The binder covers a broad surface of its target, a peptidase, where a few strands and helices meet a series of loops. Aromatic rings, prolines and other nonpolar groups lie there among polar side chains and exposed backbone.

Target sequence: MIQETQAAKPDSSSAKSVSQHCHRPGVHCGSSAIRDLLEFHGLRMTEAFCFGLGAGLGVTYVEIPDSATPFIVHVRSMGFEEKVFHTLDVPFAWSSHPDKDAATKDLYQALGDGVPALLLTDIYHLPYFGSSTHFPGHAIVAWQRDEARDEVLVSDTERPGLIPVPATNLADARFSTSPPFIHYGNMFAPRSLTLAINADRVRDAIVDNAKALANGGLNSGLAALDTWIAALPEWQAHDNWRWLLRFAYQVIEKRGTGGGGFRTMYAEFLREAGEMLPAVRAAKLVEMMQRSAVAWTGLAALLKMASESDVFPVREIEGAIRHVRTLESQYVHQVTSKV

Starting design, a minibinder of 94 residues: SDDDDKDPDAYLFFLELAQMMILNLQDNGFEIESVTLTSDGDRKTVTIVFKDGSSLAIILLNGTIKLEYDGDDEDDWKKIKKIFKEVIMEYAKH

Predicted starting complex, target first:
Amino acid sequence: MIQETQAAKPDSSSAKSVSQHCHRPGVHCGSSAIRDLLEFHGLRMTEAFCFGLGAGLGVTYVEIPDSATPFIVHVRSMGFEEKVFHTLDVPFAWSSHPDKDAATKDLYQALGDGVPALLLTDIYHLPYFGSSTHFPGHAIVAWQRDEARDEVLVSDTERPGLIPVPATNLADARFSTSPPFIHYGNMFAPRSLTLAINADRVRDAIVDNAKALANGGLNSGLAALDTWIAALPEWQAHDNWRWLLRFAYQVIEKRGTGGGGFRTMYAEFLREAGEMLPAVRAAKLVEMMQRSAVAWTGLAALLKMASESDVFPVREIEGAIRHVRTLESQYVHQVTSKV
Amino acid sequence: SDDDDKDPDAYLFFLELAQMMILNLQDNGFEIESVTLTSDGDRKTVTIVFKDGSSLAIILLNGTIKLEYDGDDEDDWKKIKKIFKEVIMEYAKH
Repeated sequence: MIQETQAAKPDSSSAKSVSQHCHRPGVHCGSSAIRDLLEFHGLRMTEAFCFGLGAGLGVTYVEIPDSATPFIVHVRSMGFEEKVFHTLDVPFAWSSHPDKDAATKDLYQALGDGVPALLLTDIYHLPYFGSSTHFPGHAIVAWQRDEARDEVLVSDTERPGLIPVPATNLADARFSTSPPFIHYGNMFAPRSLTLAINADRVRDAIVDNAKALANGGLNSGLAALDTWIAALPEWQAHDNWRWLLRFAYQVIEKRGTGGGGFRTMYAEFLREAGEMLPAVRAAKLVEMMQRSAVAWTGLAALLKMASESDVFPVREIEGAIRHVRTLESQYVHQVTSKV
Repeated sequence: SDDDDKDPDAYLFFLELAQMMILNLQDNGFEIESVTLTSDGDRKTVTIVFKDGSSLAIILLNGTIKLEYDGDDEDDWKKIKKIFKEVIMEYAKH
């Protein structure tokens, strides 16, 4: 449920204890991090609503023939953080710094003033992950510096409470000079925001997400499902097809999606959006997205079950993908006709 | 200049994957001299030149991401492929 609350004041004399509810656990790093930042600035919402503001639904299908995982299915749209702030009509840019020391000083100034910071981080450098692989797009919120321990207290997705991160680890996590995405201490730490939910912009986010699903190339949007279907003989022929099926199941159901490849979360967003957009209710968009979520979860369950069997059930998998494709096409048509 | 990218999410996926690959190559001891991104119609290429003169191209074309290695060291090529597998598996989680 969306509500406006008194914005927390970002000054050292009026800052309340950070322990007062800075973080609610979530499932998606971008949605939960931005939701927490918005709540600090006086706009409380669910993670699901934040995900919907970011037009987060996607389908991407790519092939990588030189790898042991030659087929990748991805179920979230790209550019999420920028799209959330665009829907909120908030000027948004990641800060840029010439080096780690400058990035750290800027962060410490914000935290010293009681201003939380949205950060993109490389999980390799975050000790509580224990990752042996670099992934630099992980969103967290920094809340407070502990000068005595030379640590920063951060919140991160499903983890309750705040996590202390050594200053050197966080500096390394925030800074990358490797193209094509260069992260020069990526931070968004506004001192104040004027926030309001604009029903027309929420409608635009719903319509734009549906258009992106409808109008992708062969490897993005709903057409990517057709490409995936056409590729199933190649999956079947692969020596590791059981692993490939299990990996696709995990991407859809288990990798921070909240289930149904984000469609369960998006259906909840549509239910909340319907409170301000009568067309969403009139078009039955919640019910349609709930059916899509069930179909995605059914596809994921089939992929998991097939990964544990002796036979690649190509016709059943094709049928499950076509079922998802049909339901999502009906949803997209309903949005473009009624919203 | 002219960008006819018809698959914007696939293109952004490719760019993020390439960045992850670069970071993981560096962490595994590959010294990088330069990285360039080029476009030739629908073909997008990230080219990584190593200080030993070898190079790796990561190429996106028609929804396919392909590696092309130009170097003499077969052990380095095996390491590059292993790193790429790990990068793909980690990236797809997010």

All structures and binding effects described here, however plausible, are computed rather than measured.

At the start, the binder's second helix runs past target Met78, Phe181 and the loop from His134 to Pro136. Its fourth strand pairs with the backbone of target Glu63, and its third helix reaches target Ile64, Trp243 and Phe247. Each variant is made from the reference, the best design so far, and compared with it.

With Gln19His, the binder is predicted to hold the target about as well as before. Gln19, in the second helix, hydrogen-bonds to target His183 and the backbone of target Phe181. Histidine keeps the backbone bond and exchanges His183 for contact with target Pro136, apparently an even trade. The reference keeps glutamine.

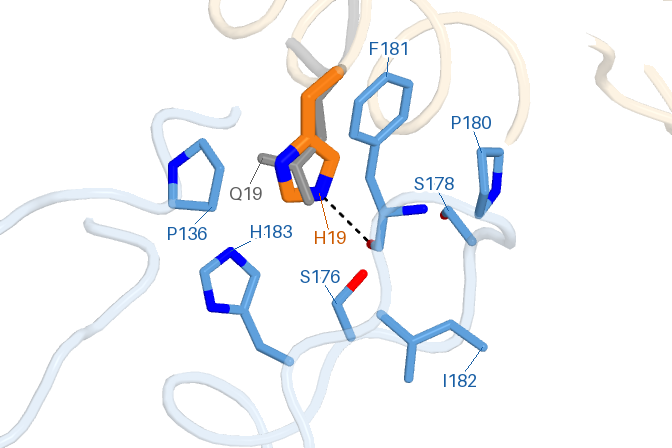
Gln19His, with the old side chain in gray, the new one in orange and target residues, including Pro136, Phe181 and His183, in blue. Dashes in these pictures mark polar contacts in a single prediction; the text follows the consensus of the predictions, so the two can differ.

If Glu16Tyr is introduced, the computed verdict is weaker binding. Glu16, also in the second helix, lies against target Met78. Tyrosine turns instead to target Phe135 and Pro136, bonding to the proline's backbone, while binder Phe13 loses target His74 and binder Ile88 loses target Ile72. The new contacts seem not to repay the disturbance, and the edit is dropped.

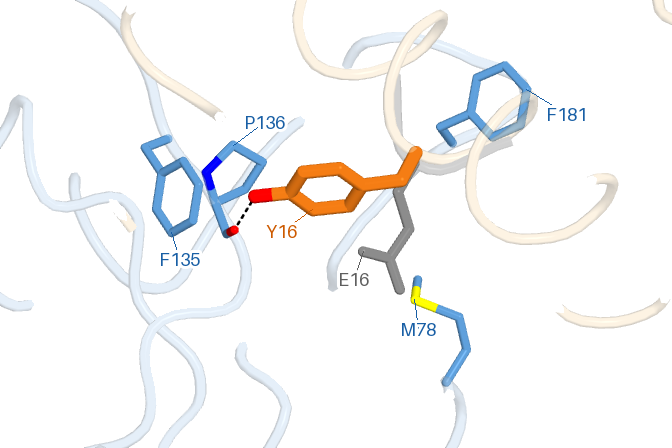
Glu16Tyr beside target Met78, Phe135, Pro136 and Phe181.

The Gln19Ile variant is set against the reference, and its predicted binding is far inferior. The complex cannot be modelled reliably, so there are no new contacts to read. Unlike glutamine and histidine, isoleucine has no side-chain group that can hydrogen-bond, which may explain the difference. Gln19 stays.

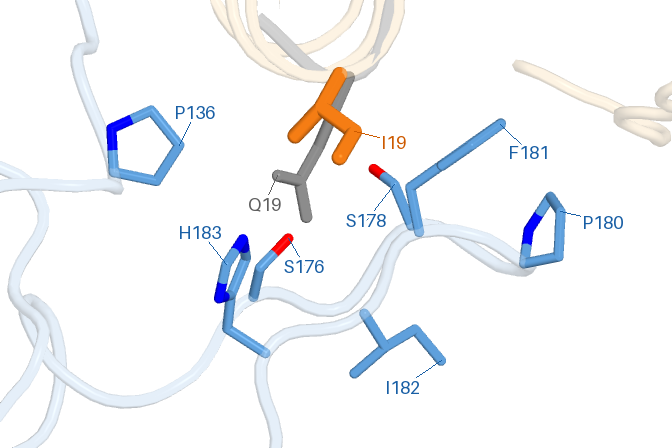
Gln19Ile with target Pro136, Phe181 and His183.

With Phe84Tyr, the binder is expected to bind less avidly. Either ring at this third-helix position rests on target Ile64, but the surroundings shift: binder Ile88 trades target Ile72 for Ser67, and binder Glu16 leaves target Met78. The added hydroxyl may be awkward beside a nonpolar partner. The edit is not kept.

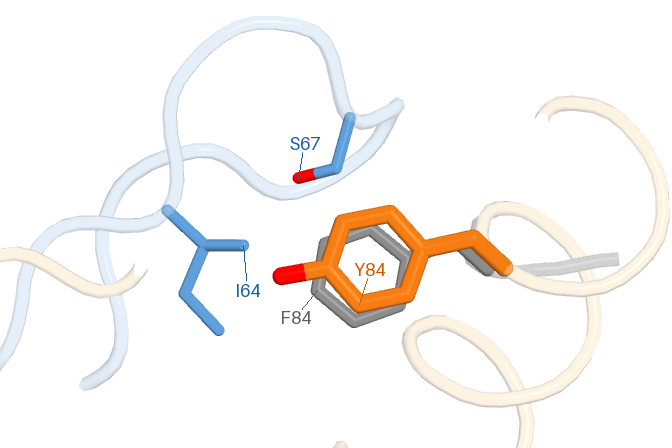
Phe84Tyr near target Ile64 and Ser67.

If Ala18Ser and Phe84Ile are introduced together, the prediction is improved binding. In the second helix, Ala18 has no lasting partner, whereas serine meets target Phe181. The smaller residue at binder position 84 contacts target Ser67 in place of Ile64, and the third helix may settle closer as a result, since its Trp77 gains target Asp66 and its Ile88 gains target Phe247. Neither edit can be credited alone, and both enter the reference.

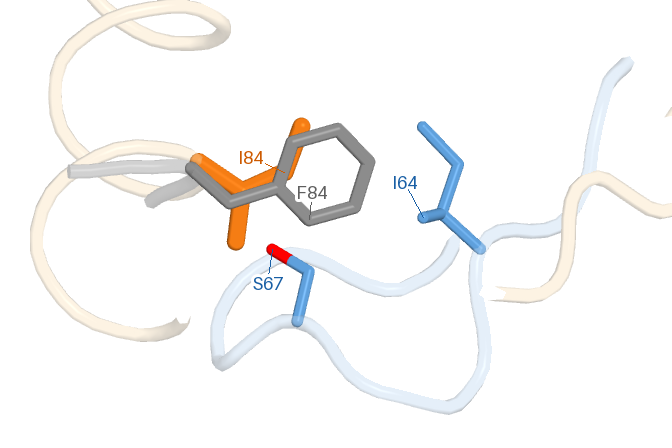
Phe84Ile near target Ile64 and Ser67.

Set against this new reference, the Asn24Gly variant is inferior in modelled binding. Asn24 leans on target His134 and hydrogen-bonds to its backbone, while glycine only grazes that residue. The missing bond is a likely cost, and glycine may also loosen the second helix. Asparagine is retained.

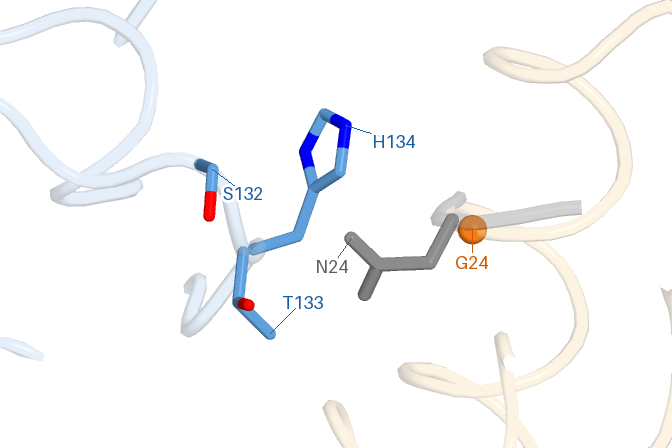
Asn24Gly beside target Ser132, Thr133 and His134.

With Asp9Val and Trp77Leu, the predicted grip on the target weakens. Asp9, early in the second helix, contacts target Ser77 and Met78 and bonds to the latter's backbone. Valine cannot make that bond and moves to target Ser220, while nearby binder Lys6 and Asp7 lose bonds to the target backbone. Leu77, in the third helix, gives up the tryptophan's contact with target Asp66. Either edit could be responsible, and neither is kept.

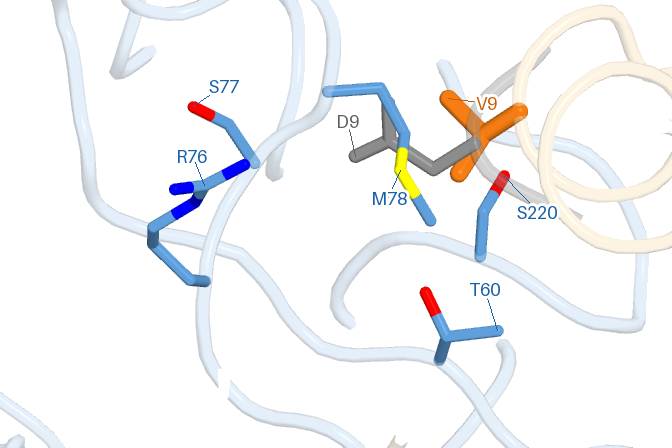
Asp9Val among target Ser77, Met78 and Ser220.

If Leu23Ala is introduced, binding is computed to suffer. From the second helix, leucine spans target His134 and Pro136, but alanine reaches only His134. No other contact changes, which points to the lost nonpolar contact with the proline. Leu23 remains.

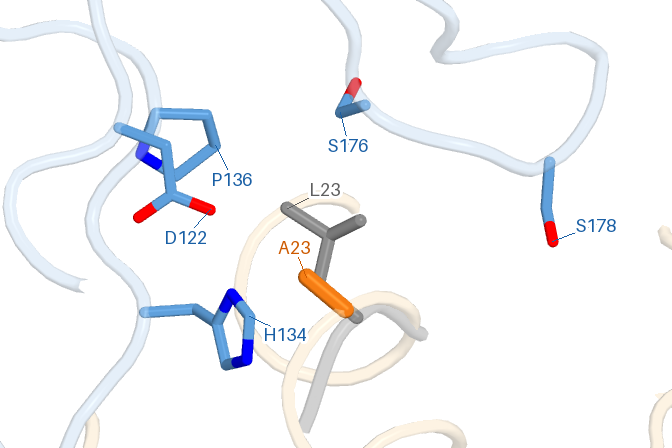
Leu23Ala facing target His134, Pro136 and Ser178.

The variant carrying Gln19Phe and His94Met falls below the reference in predicted binding. Phe19 touches target Pro136, Ser176, Phe181 and His183 but makes none of glutamine's hydrogen bonds. At the binder's C-terminus, Met94 lets go of target Ile123 and Phe135, and binder Lys93 loses target Arg255. This fits a preference for polarity at position 19, although the two effects cannot be separated. Both edits are dropped.

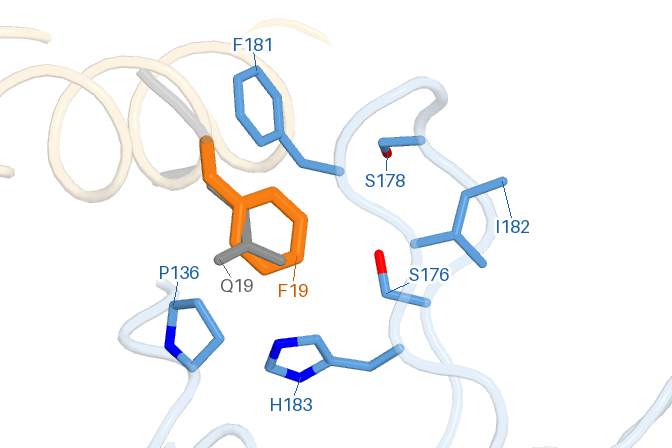
Gln19Phe among target Pro136, Ser176, Phe181 and His183.

With Gly63Arg, the binder is modelled as binding less avidly. In the loop before the fourth strand, arginine keeps glycine's backbone bond to target Glu63 and adds salt bridges to target Glu63 and Glu234. Elsewhere, binder Ser18 loses target Phe181 and binder Gln19 loses target Pro136. Exposed salt bridges often yield little, and the loop may need glycine's flexibility, but the contacts do not settle the cause. Glycine stays.

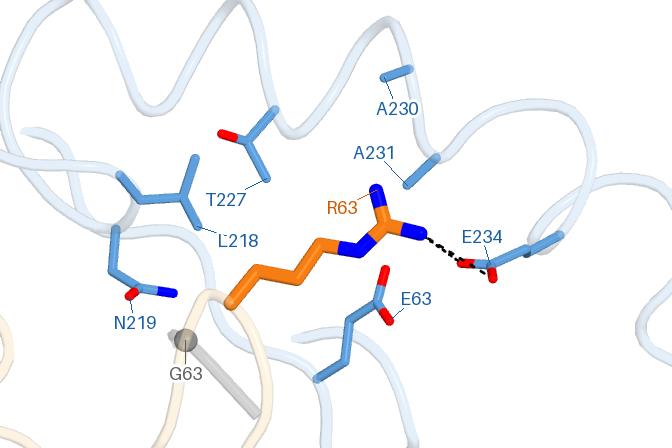
Gly63Arg with target Glu63, Asn219, Thr227 and Glu234.

If Val35Gly is introduced, the predicted verdict for binding is improvement. Valine, in the first strand, presses on target Pro179 and Pro180, which glycine hardly reaches. Removing that bulk may let the second helix seat better: binder Phe13, Met20 and Leu23 pick up target His74, His134 and Ser178, respectively, although some hydrogen bonds disappear elsewhere. Gly35 joins the reference.

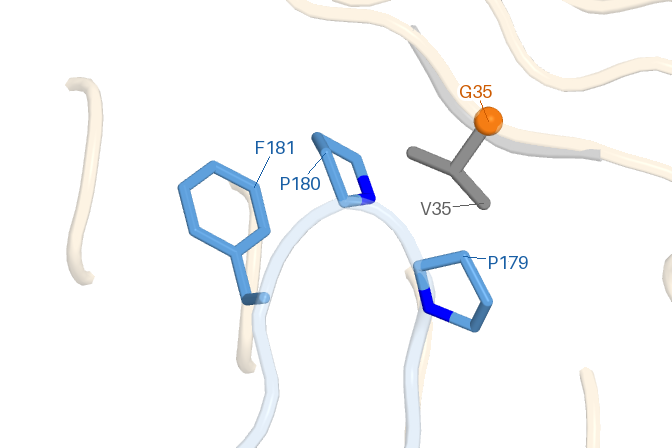
Val35Gly beside target Pro179, Pro180 and Phe181.

The variant with Ser18His and Lys81Leu is compared with the updated reference, and its computed binding is inferior. His18 gives up serine's contact with target Phe181 and merely brushes target Pro180. In the third helix, Leu81 meets target Ser67, where lysine only skims target Asp66. Binder Asp9 also loses its bond to the backbone of target Met78. Histidine may be too bulky here, but its effect is not isolated, and the pair is set aside.

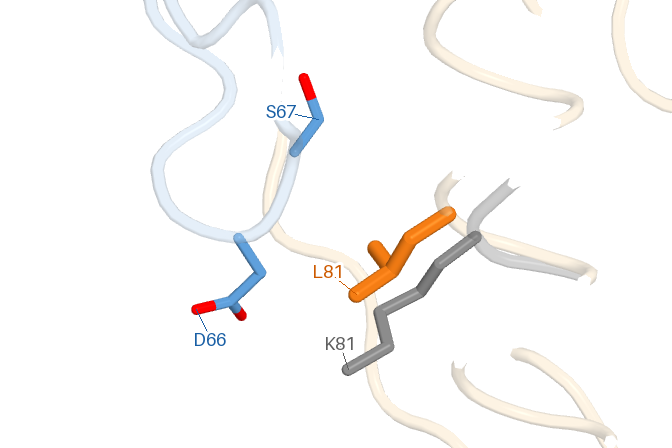
Lys81Leu near target Asp66 and Ser67.

With Ile65Arg, a looser hold on the target is expected. Both residues, in the fourth strand, lie against target Val62 and Ile64 and pair with the backbone of target Glu63. With arginine, however, binder Gly63 loses its own bond to Glu63. A charge probably sits poorly on this nonpolar patch, and isoleucine is retained.

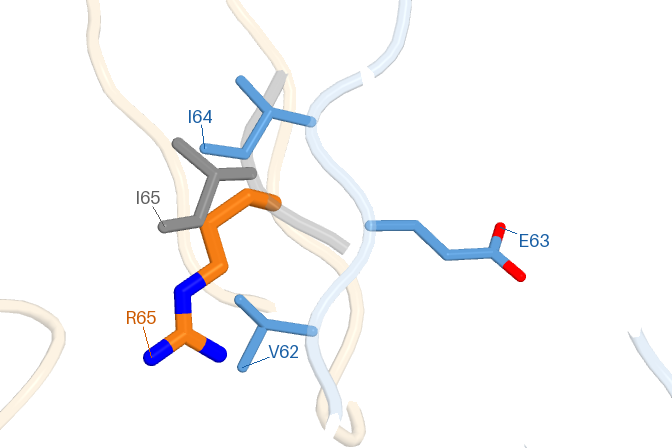
Ile65Arg alongside target Val62, Glu63 and Ile64.

If Pro8Ala and Leu37Met are introduced, predicted binding is essentially unchanged. Position 8, at the start of the second helix, has no persistent target contact in either form. In the first strand, Met37 lies against target Pro180 and Phe181, whereas leucine scarcely reaches Pro180. The extra contact brings no evident benefit to the pair, which is not carried forward.

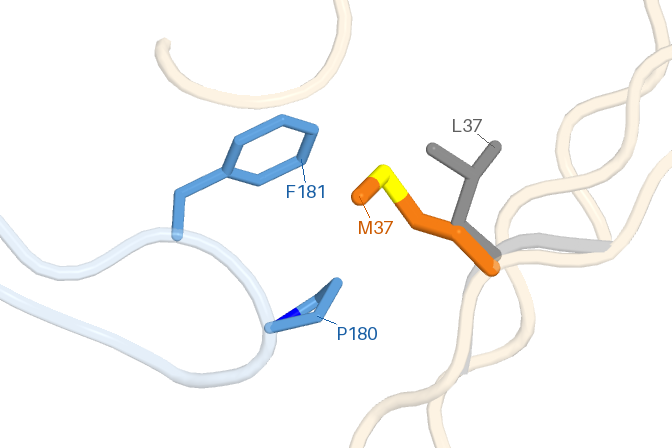
Leu37Met beside target Pro180 and Phe181.

The Leu23Ile variant is set against the reference, and the two are nearly indistinguishable in modelled binding. Isoleucine still spans target His134 and Pro136. It loses target Ser178, to which binder Gln26 regains a hydrogen bond. Taken with the alanine result, this suggests that nonpolar bulk matters more here than branching. The reference keeps leucine.

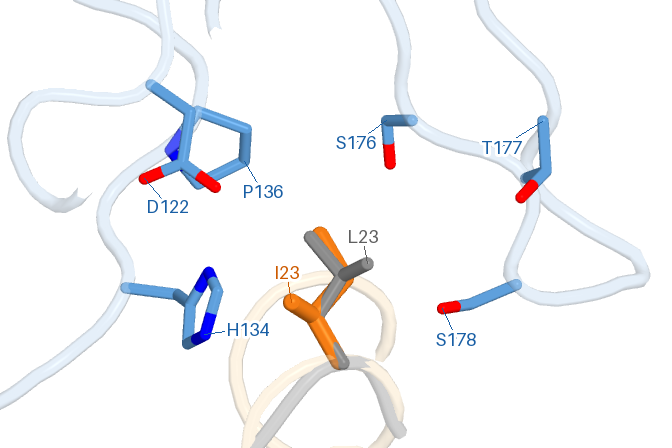
Leu23Ile facing target His134, Pro136 and Ser178.

With Ala92Phe, the binder is predicted to bind more avidly. Alanine, near the end of the third helix, touches only target Phe247. Phenylalanine keeps that contact and extends to target Ile72, His74 and Val251, while the backbone of binder Met89 gains a bond to target Arg255. The ring appears to fill a largely nonpolar hollow, and the edit enters the reference.

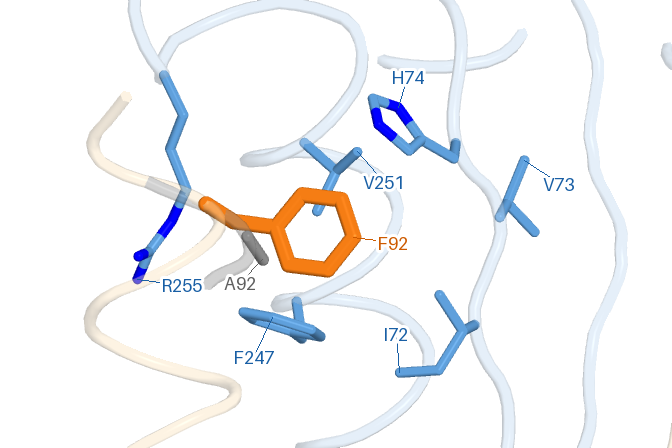
Ala92Phe among target Ile72, His74, Phe247 and Val251.

If Glu16Asp and Asn24Gln are introduced, the computed verdict is severe impairment of binding. In the reference, Glu16 lies along target Met78 and Asn24 bonds to the backbone of target His134. The variant has no trustworthy placement on the target, so contacts cannot explain the loss. Each edit preserves the functional group and changes the length by one carbon, which suggests that reach matters at one or both positions. Neither is kept.

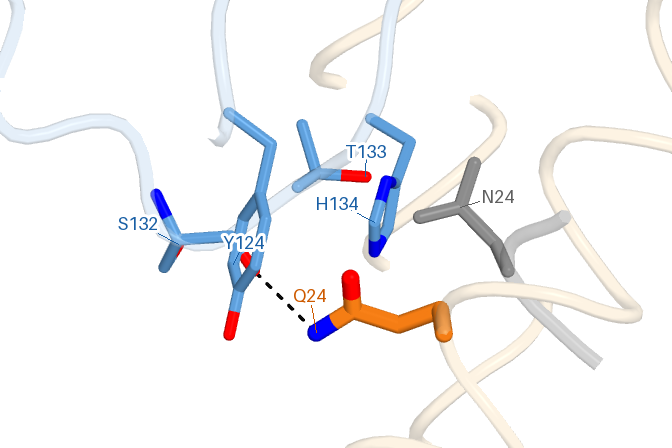
Asn24Gln with target Tyr124, Thr133 and His134.

The best design overall carries Ala18Ser, Val35Gly, Phe84Ile and Ala92Phe. Its predicted binding is far better than that of the start, and its interface is modelled with confidence.

Final sequence: SDDDDKDPDAYLFFLELSQMMILNLQDNGFEIESGTLTSDGDRKTVTIVFKDGSSLAIILLNGTIKLEYDGDDEDDWKKIKKIIKEVIMEYFKH

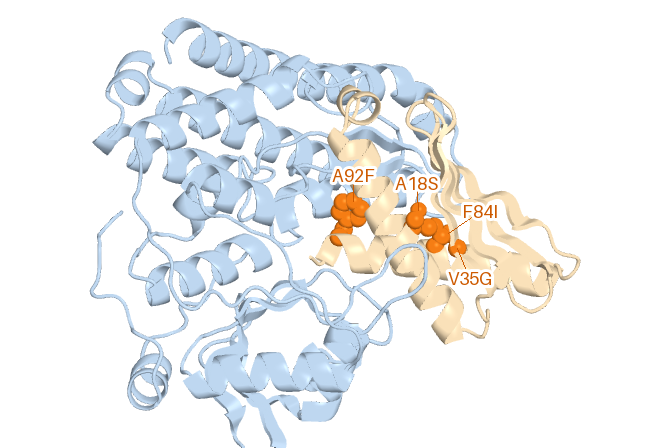
The whole final complex, with the target in pale blue, the binder in pale orange and the side chains that differ from the start as orange spheres.

For this target, the predictions favor a binder whose second helix combines polar anchors with nonpolar bulk. Position 19 does best with a hydrogen-bonding side chain, glutamine or histidine, beside target Phe181, and position 24 with asparagine for the backbone of target His134. Position 23 takes leucine or isoleucine across target His134 and Pro136. Binder Glu16 is best left against target Met78, as is binder Asp9, though the evidence for the latter comes from a paired edit.

Elsewhere, they favor a large ring at binder position 92, facing target Ile72, His74, Phe247 and Val251, and glycine over valine at position 35, opposite the target's adjacent prolines. Binder Gly63 and Ile65 suit the pairing with the target strand, while Ser18 and Ile84 are supported only together. The predictions argue against arginine at binder positions 63 and 65, tyrosine at 16 and 84, a nonpolar residue at 19, trimming 23 or 24, and changing the lengths of 16 and 24 at once. Added contacts alone are a poor guide, especially when they come at the expense of existing ones.